The target was the cyanophage baseplate Pam3 plug gp18 domain-containing protein from Morganellaceae, possibly a single domain of it, with the sequence: MVGIVEIPLSPKNQQFDVQLNGINYKMRLMWRDIAGWILDIMTLDSEPIINGLPLVFGVNLLEQYCHLGFNGSLVFYGDINQQKPYRNNLGKEDRLYFVVS

The starting design was a 69-residue minibinder: QYYRRLKFKTAKGGELERVGYFSEKEVENIRRHYEILKKAGANSALLILLEALVEIIEESEKEEEEENQ

In silico complex, binder last:
């Protein structure tokens, strides 16, 4: 089985610790009315690593950041016909996955 | 209501598992999307994710068949 992990979310602004490929990070997720869900990734002591990642469907959100050692892909996925996230679909129909490479 | 229960490892709070509830429409969309990308010869993180999800779905279906024997 390909190693995938879900990052469980709920439709609210939130901050939590997450382990990706054995390394612990802090994530912060904020809803912005125009841009949708915006993700920040930090060290556990809140030092910024990546700020301002929009949760766009169906792409590797970390594609430009492979040099940072995540060794995996971060993919936001929902309905094949959905072009924009709805705020209240987060953690239900619209899910965030880490795909270990 | 026709929801398929799928088990995932989670990245949040360690190695906890969770049960995801997927409608049959969501399962069909995942399968259809996978077949479209596979036929197109895609080699992307999205294809890898969809392949893993299809495997999880097939494992769930296999378990149901065994329970019904």
């Amino acid at each position: 089985m390909v190693g995938i992990v879900e990052i469980p979310l709920s439709p609210k602004n939130q901050q939590f610790d997450v382990q990706l490929n054995g390394i612990n990070y802090k994530m912060r997720l904020m809803w912005r009315d125009i841009a949708g869900w915006i993700l920040d990734i930090m060290t556990l002591d809140s030092e910024p690593i990546i700020n301002g990642l929009p949760l766009v469907f169906g792409v590797n959100l970390l594609e430009q950041y492979c040099h940072l050692g995540f060794n995996g892909s971060l993919v936001f996925y929902g309905d094949i016909n959905q072009q924009k996230p709805y705020r209240n679909n987060l953690g239900k129909e619209d899910r965030l996955y880490f795909v270990v490479s | 209501q026709y929801y398929r229960r799928l088990k995932f490892k989670t990245a949040k709070g360690g190695e906890l598992e969770r049960v995801g509830y997927f409608s049959e429409k969501e399962v069909e969309n995942i399968r259809r999307h996978y077949e479209i990308l596979k036929k197109a010869g895609a080699n992307s993180a999205l294809l890898i994710l969809l392949e893993a999800l299809v495997e999880i779905i097939e494992e769930s279906e296999k378990e149901e068949e065994e329970e019904n024997q």

The site lay mostly on the target's strands. There I4, V75, Y77, Y97 and V99 formed a hydrophobic and aromatic surface, accompanied by the charged E6 and R95 and by loop residues such as P8 and I80. The binder's second helix covered that surface with L46, L49, L50 and L53, while its first helix reached target R95 through E26 and target Y77 through H33. A binder loop, from K9 to K12, added backbone hydrogen bonds. All structures and binding changes described here were computed predictions, not measurements.

Computationally, the binder carrying F22->Y/K25->R bound more favorably than the starting design. On the binder's second strand, Y22 still lay against target R95, and its added hydroxyl allowed hydrogen bonds to target E6 and Y97. On the first helix, K25 had only grazed target D79, whereas R25 formed salt bridges with target D79 and E93. Binder L49 lost contact with target Y77. Either change could have supplied the gain by engaging nearby polar groups, and both were carried forward.

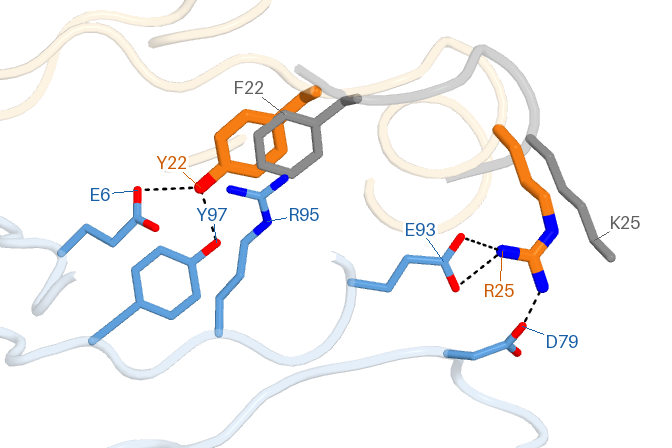
F22->Y/K25->R is shown with old side chains in gray, new ones in orange, and target E6, D79, E93, R95 and Y97 in blue. Here and below, any dashes link polar atoms that lie close in one sampled model; some don't hold up in repeat predictions, and the text doesn't count them.

Predicted binding after R18->L/I56->T was worse than that of the best design so far. Strand residue R18 had rested on target P8, but leucine found no lasting partner, and the smaller T56 on the second helix scarcely reached target I4. New contacts from binder N29 to target Y77, D79 and I80 apparently did not make up for the lost packing. Neither change was kept.

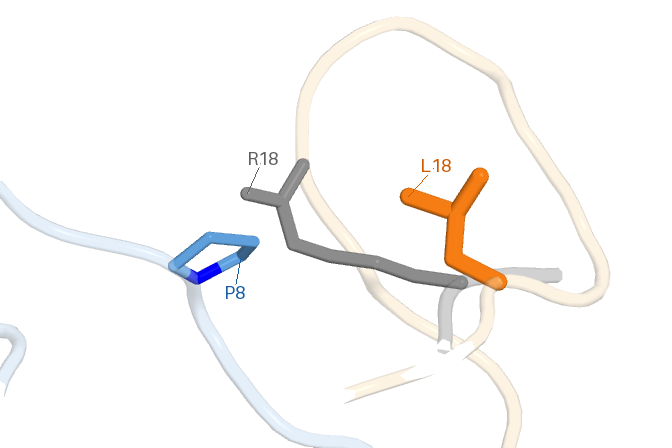
R18->L is shown with target P8.

When R32->G/I48->K/L53->Q was introduced, the modelled complex was far weaker, and the design was set aside. K48 largely withdrew from target V2 and V99, and Q53 traded packing against target I4 and Y97 for a hydrogen bond to the latter. Binder Y21, Y22 and R25 also lost polar contacts. Polar side chains probably covered this hydrophobic patch poorly, although glycine at 32, outside the interface, may also have destabilized the first helix.

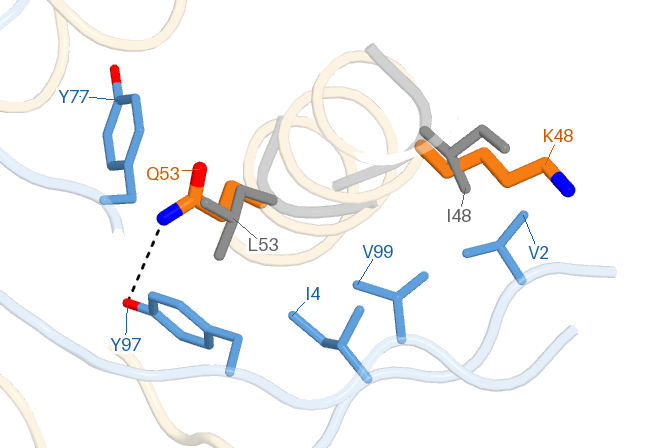
I48->K/L53->Q is shown with target V2, I4, Y77, Y97 and V99.

For F8->H/T10->N/Y22->Q, the prediction was a probable loss in affinity. On the first strand, F8 had touched target I4, E6 and Y97, but neither H8 nor N10 in the adjoining loop held a steady contact. Q22 gave up the hydrogen bonds to target E6 and Y97, and binder A11 lost its backbone bond to target Q19. Removal of the large aromatic rings was a plausible cause, and the changes were dropped.

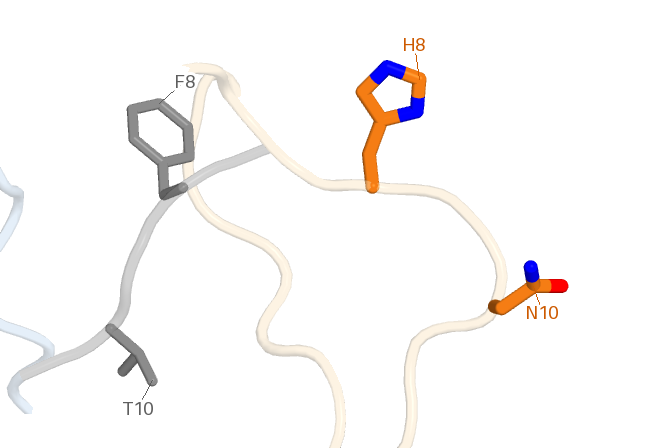
F8->H/T10->N is shown with the old binder laid onto the new pose and no target residue near enough to draw.

In the calculations, the design carrying H33->I/L49->Y bound far less favorably and was discarded. H33 had hydrogen-bonded to target Y77, and L49 had nestled among target I4, V75, Y97 and V99. The new binder could not be placed reliably, so its contacts offered no explanation. A lost hydrogen bond and crowding by tyrosine remained only possibilities.

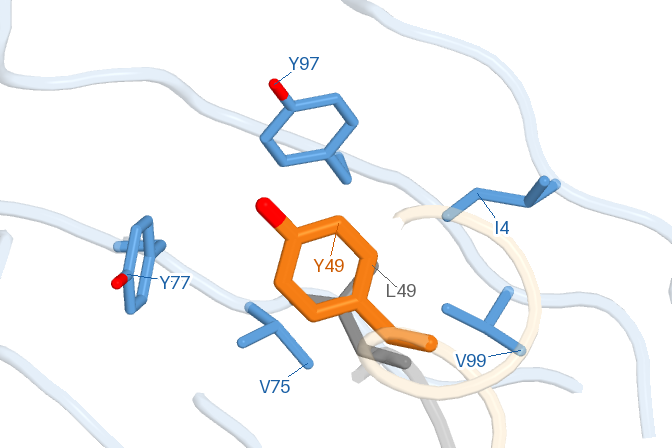
L49->Y is shown with target I4, V75, Y77, Y97 and V99.

After R18->I/L46->Y, computed binding was much worse than that of the best design so far, which stayed in place. I18 only brushed target P8. Y46 kept the leucine's contacts with target G58 and Y77 and added target V75. These contacts did not explain so large a loss, though the bulkier ring may have been hard to accommodate.

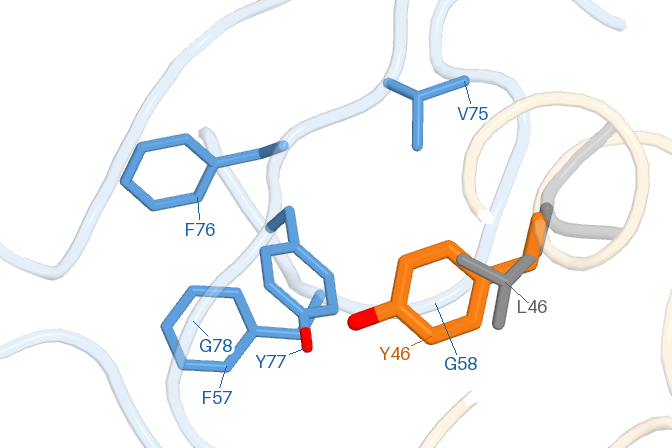
L46->Y is shown with target F57, G58, V75, F76, Y77 and G78.

With K9->H/Y21->W/N29->Y, the complex was predicted to be weaker. Binder positions 9 and 21 retained their backbone hydrogen bonds, and Y29 on the first helix gained packing against target Y77 and I80. However, binder Y22 lost its bond to target E6, and binder R25 its salt bridge to target E93. Those losses may have outweighed the added packing, and the changes were not retained.

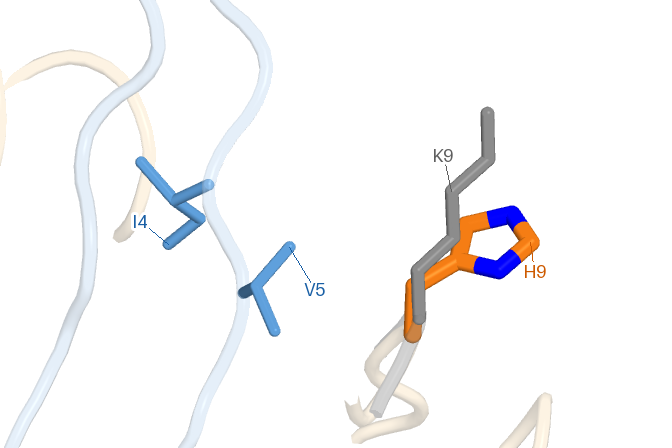
K9->H is shown with target I4 and V5.

The computed result for L49->I/L50->F pointed to a large loss in affinity, so both leucines stayed. I49 still met target I4, V75 and V99 but no longer Y97, while F50 lay against target Y77 as leucine had. Binder I56 also parted from target I4. Since both replacements were hydrophobic, the result suggested that side-chain shape mattered on this helix face.

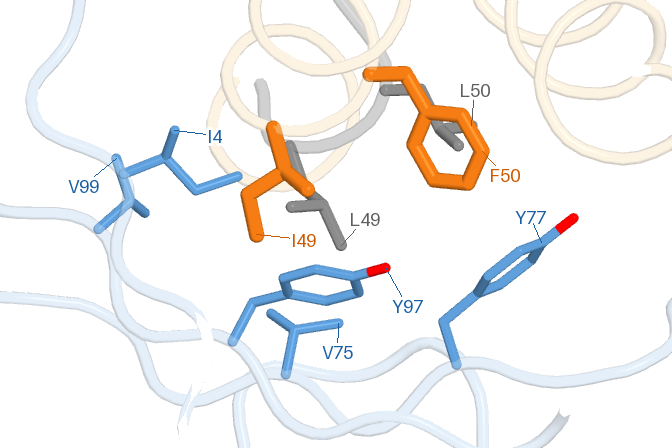
L49->I/L50->F is shown with target I4, V75, Y77, Y97 and V99.

Computationally, the binder carrying N29->W/I30->M/L49->F bound less favorably than the best design so far and was set aside. W29 hydrogen-bonded to target Y77 and packed against it and target I80. M30 preserved a contact with the same tyrosine, and F49 added one. Yet binder Y22, R25 and H33 lost their links to target E6, E93 and I80, respectively. Extra bulk around target Y77 may have disturbed these neighboring interactions.

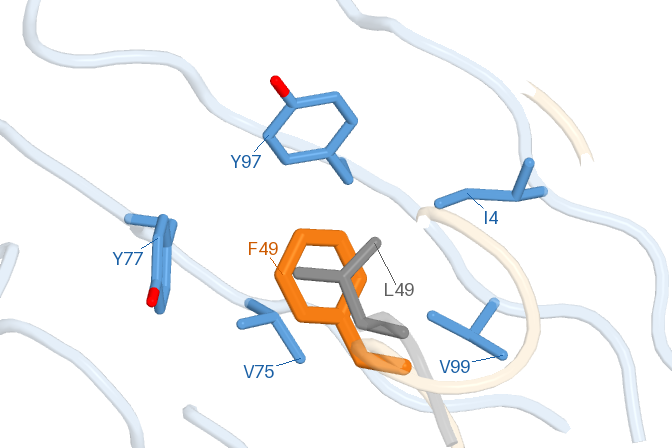
L49->F is shown with target I4, V75, Y77, Y97 and V99.

Binding after K9->P/T10->D/N29->Q was predicted to be better, and this became the best design so far. In the binder loop, P9 exchanged a backbone hydrogen bond with target E6 for packing against target V5, while D10 had no stable partner. N29 had hardly reached the target, but Q29, longer by one methylene, hydrogen-bonded to target Y77 and the backbone of target G78 and I80, and lay against target D79 and I80. That network was a likely contributor, though its effect was not separated from the loop changes.

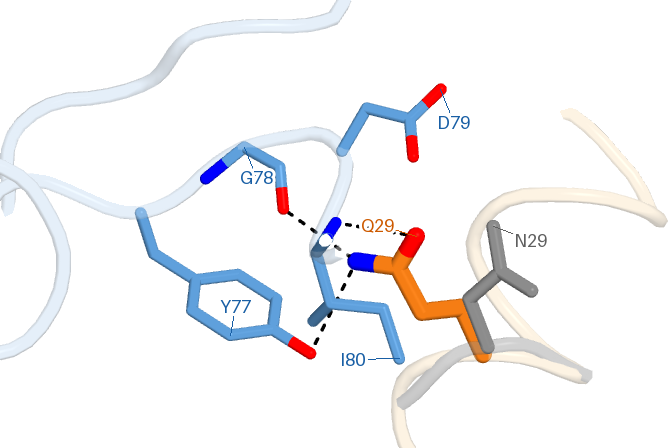
N29->Q is shown with target Y77, G78, D79 and I80.

When K12->Y/I56->E was introduced, the predicted complex was much weaker. K12 had bonded to the backbone of target P8 and packed against target P8 and F16, whereas tyrosine made only glancing contacts. E56 abandoned target I4, a poor partner for a carboxylate. Either loss could have mattered, and neither change was kept.

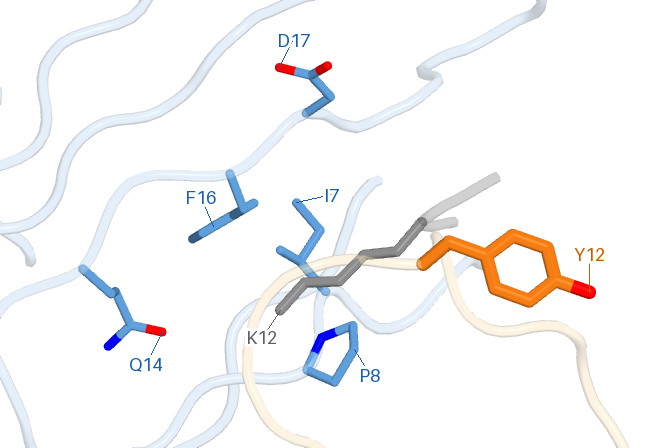
K12->Y is shown with target I7, P8, Q14, F16 and D17.

The expected effect of E26->M/R31->K/H33->E was a loss in affinity, and the design was dropped. M26 packed against target Y77, G78 and E93 but could not replace the salt bridge to target R95. Binder position 31 stayed out of contact, and E33 kept the histidine's partners. The missing charge pair may have been responsible, as may a new negative charge near the loop bearing target D79.

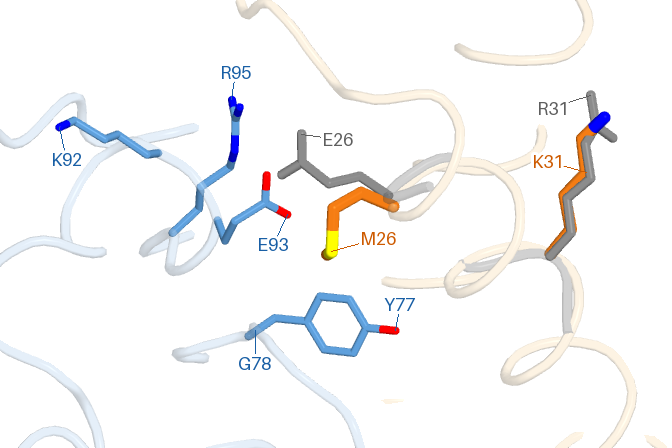
E26->M/R31->K is shown with target Y77, G78, K92, E93 and R95.

In the model, the binder carrying K12->Q/I48->R/K62->R bound more favorably, and all three changes were carried forward. Q12 replaced the lysine's contacts at target P8 and F16 with a hydrogen bond to the backbone of target D17. R48 left target V2 and only skimmed target V99, position 62 remained outside the interface, and binder L49 regained target Y77. The new bond or the restored packing may have helped, but the contacts did not single out a cause.

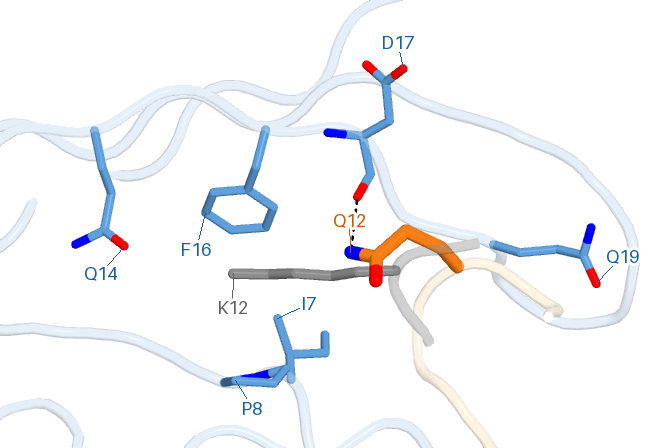
K12->Q is shown with target I7, P8, Q14, F16, D17 and Q19.

Modelled binding after F8->V/H33->E was worse than that of the best design so far. The short valine barely reached target E6 and Y97, where phenylalanine had packed, and E33 held target Y77 but lost target I80. The binder loop gained contacts around target V5, E6 and P8 while giving up its bond to target D17. Reduced packing at both changed positions was a reasonable explanation, and the design was not kept.

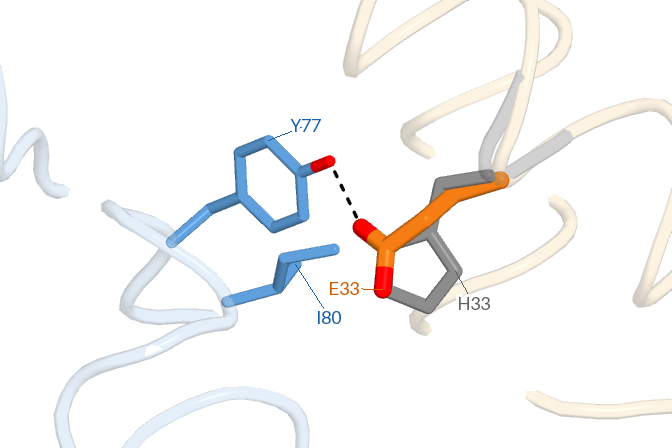
H33->E is shown with target Y77 and I80.

With F8->N/A11->V/Y22->R, the computed complex was far weaker, and the changes were discarded. The binder shifted on the target, N8 lost the ring's packing, and V11 lacked the backbone bond to target Q19. R22 still bonded to target Y97 but no longer to target E6, and it brought a positive charge close to target R95. Repulsion and lost anchoring may have acted together.

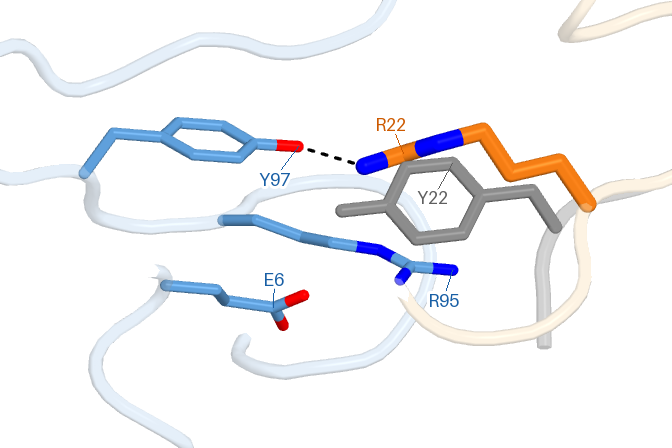
Y22->R is shown with target E6, R95 and Y97.

For F8->V/E26->M/H33->E, the calculations indicated a probable loss in affinity, leaving the best design so far unchanged. V8 again made only marginal contact, and M26 touched target Y77, E93 and R95 without a salt bridge. E33 retained the histidine's contacts, while binder Q12 lost its bond to target D17. The methionine's added packing apparently did not offset these losses.

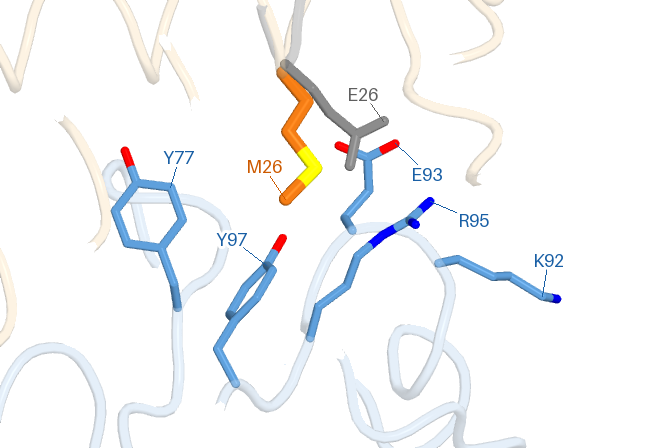
E26->M is shown with target Y77, K92, E93, R95 and Y97.

The best design overall combined K9->P/T10->D/K12->Q/F22->Y/K25->R/N29->Q/I48->R/K62->R. It was predicted to bind far better than the start, with a confidently modelled interface, and had the sequence: QYYRRLKFPDAQGGELERVGYYSEREVEQIRRHYEILKKAGANSALLRLLEALVEIIEESEREEEEENQ

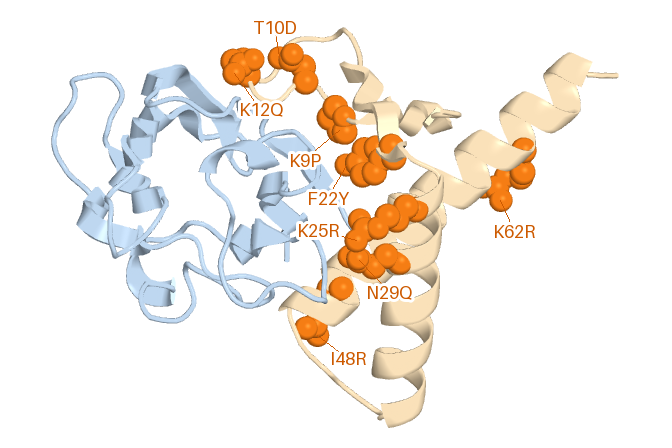
The whole final complex is shown with the target in pale blue, the binder in pale orange, and side chains that differ from the start as orange spheres.

Taken together, the predictions favored a closely fitted hydrophobic center surrounded by polar contacts. The center used binder leucines at 46, 49, 50 and 53 over target I4, V75, Y77, Y97 and V99, with phenylalanine at 8 against target Y97. Around it, the favored binder had tyrosine at 22 bonding to target E6 and Y97, glutamine at 29 and histidine at 33 engaging target Y77 and the adjoining loop, and A11 and Q12 bonding to the target backbone. Its charges complemented the site, with R18 facing target E6, R25 facing target D79 and E93, and E26 facing target R95.

Because changes came in groups, the preferences at single positions remained inferences. The predictions disfavored designs that enlarged, reshaped or made polar the central leucines, replaced F8 with a smaller or polar residue, made position 56 polar, removed the charge at 18 or 26, or put a positive charge at 22 beside target R95. They favored keeping the shape of the hydrophobic face while giving the polar side chains around it enough reach to meet their partners.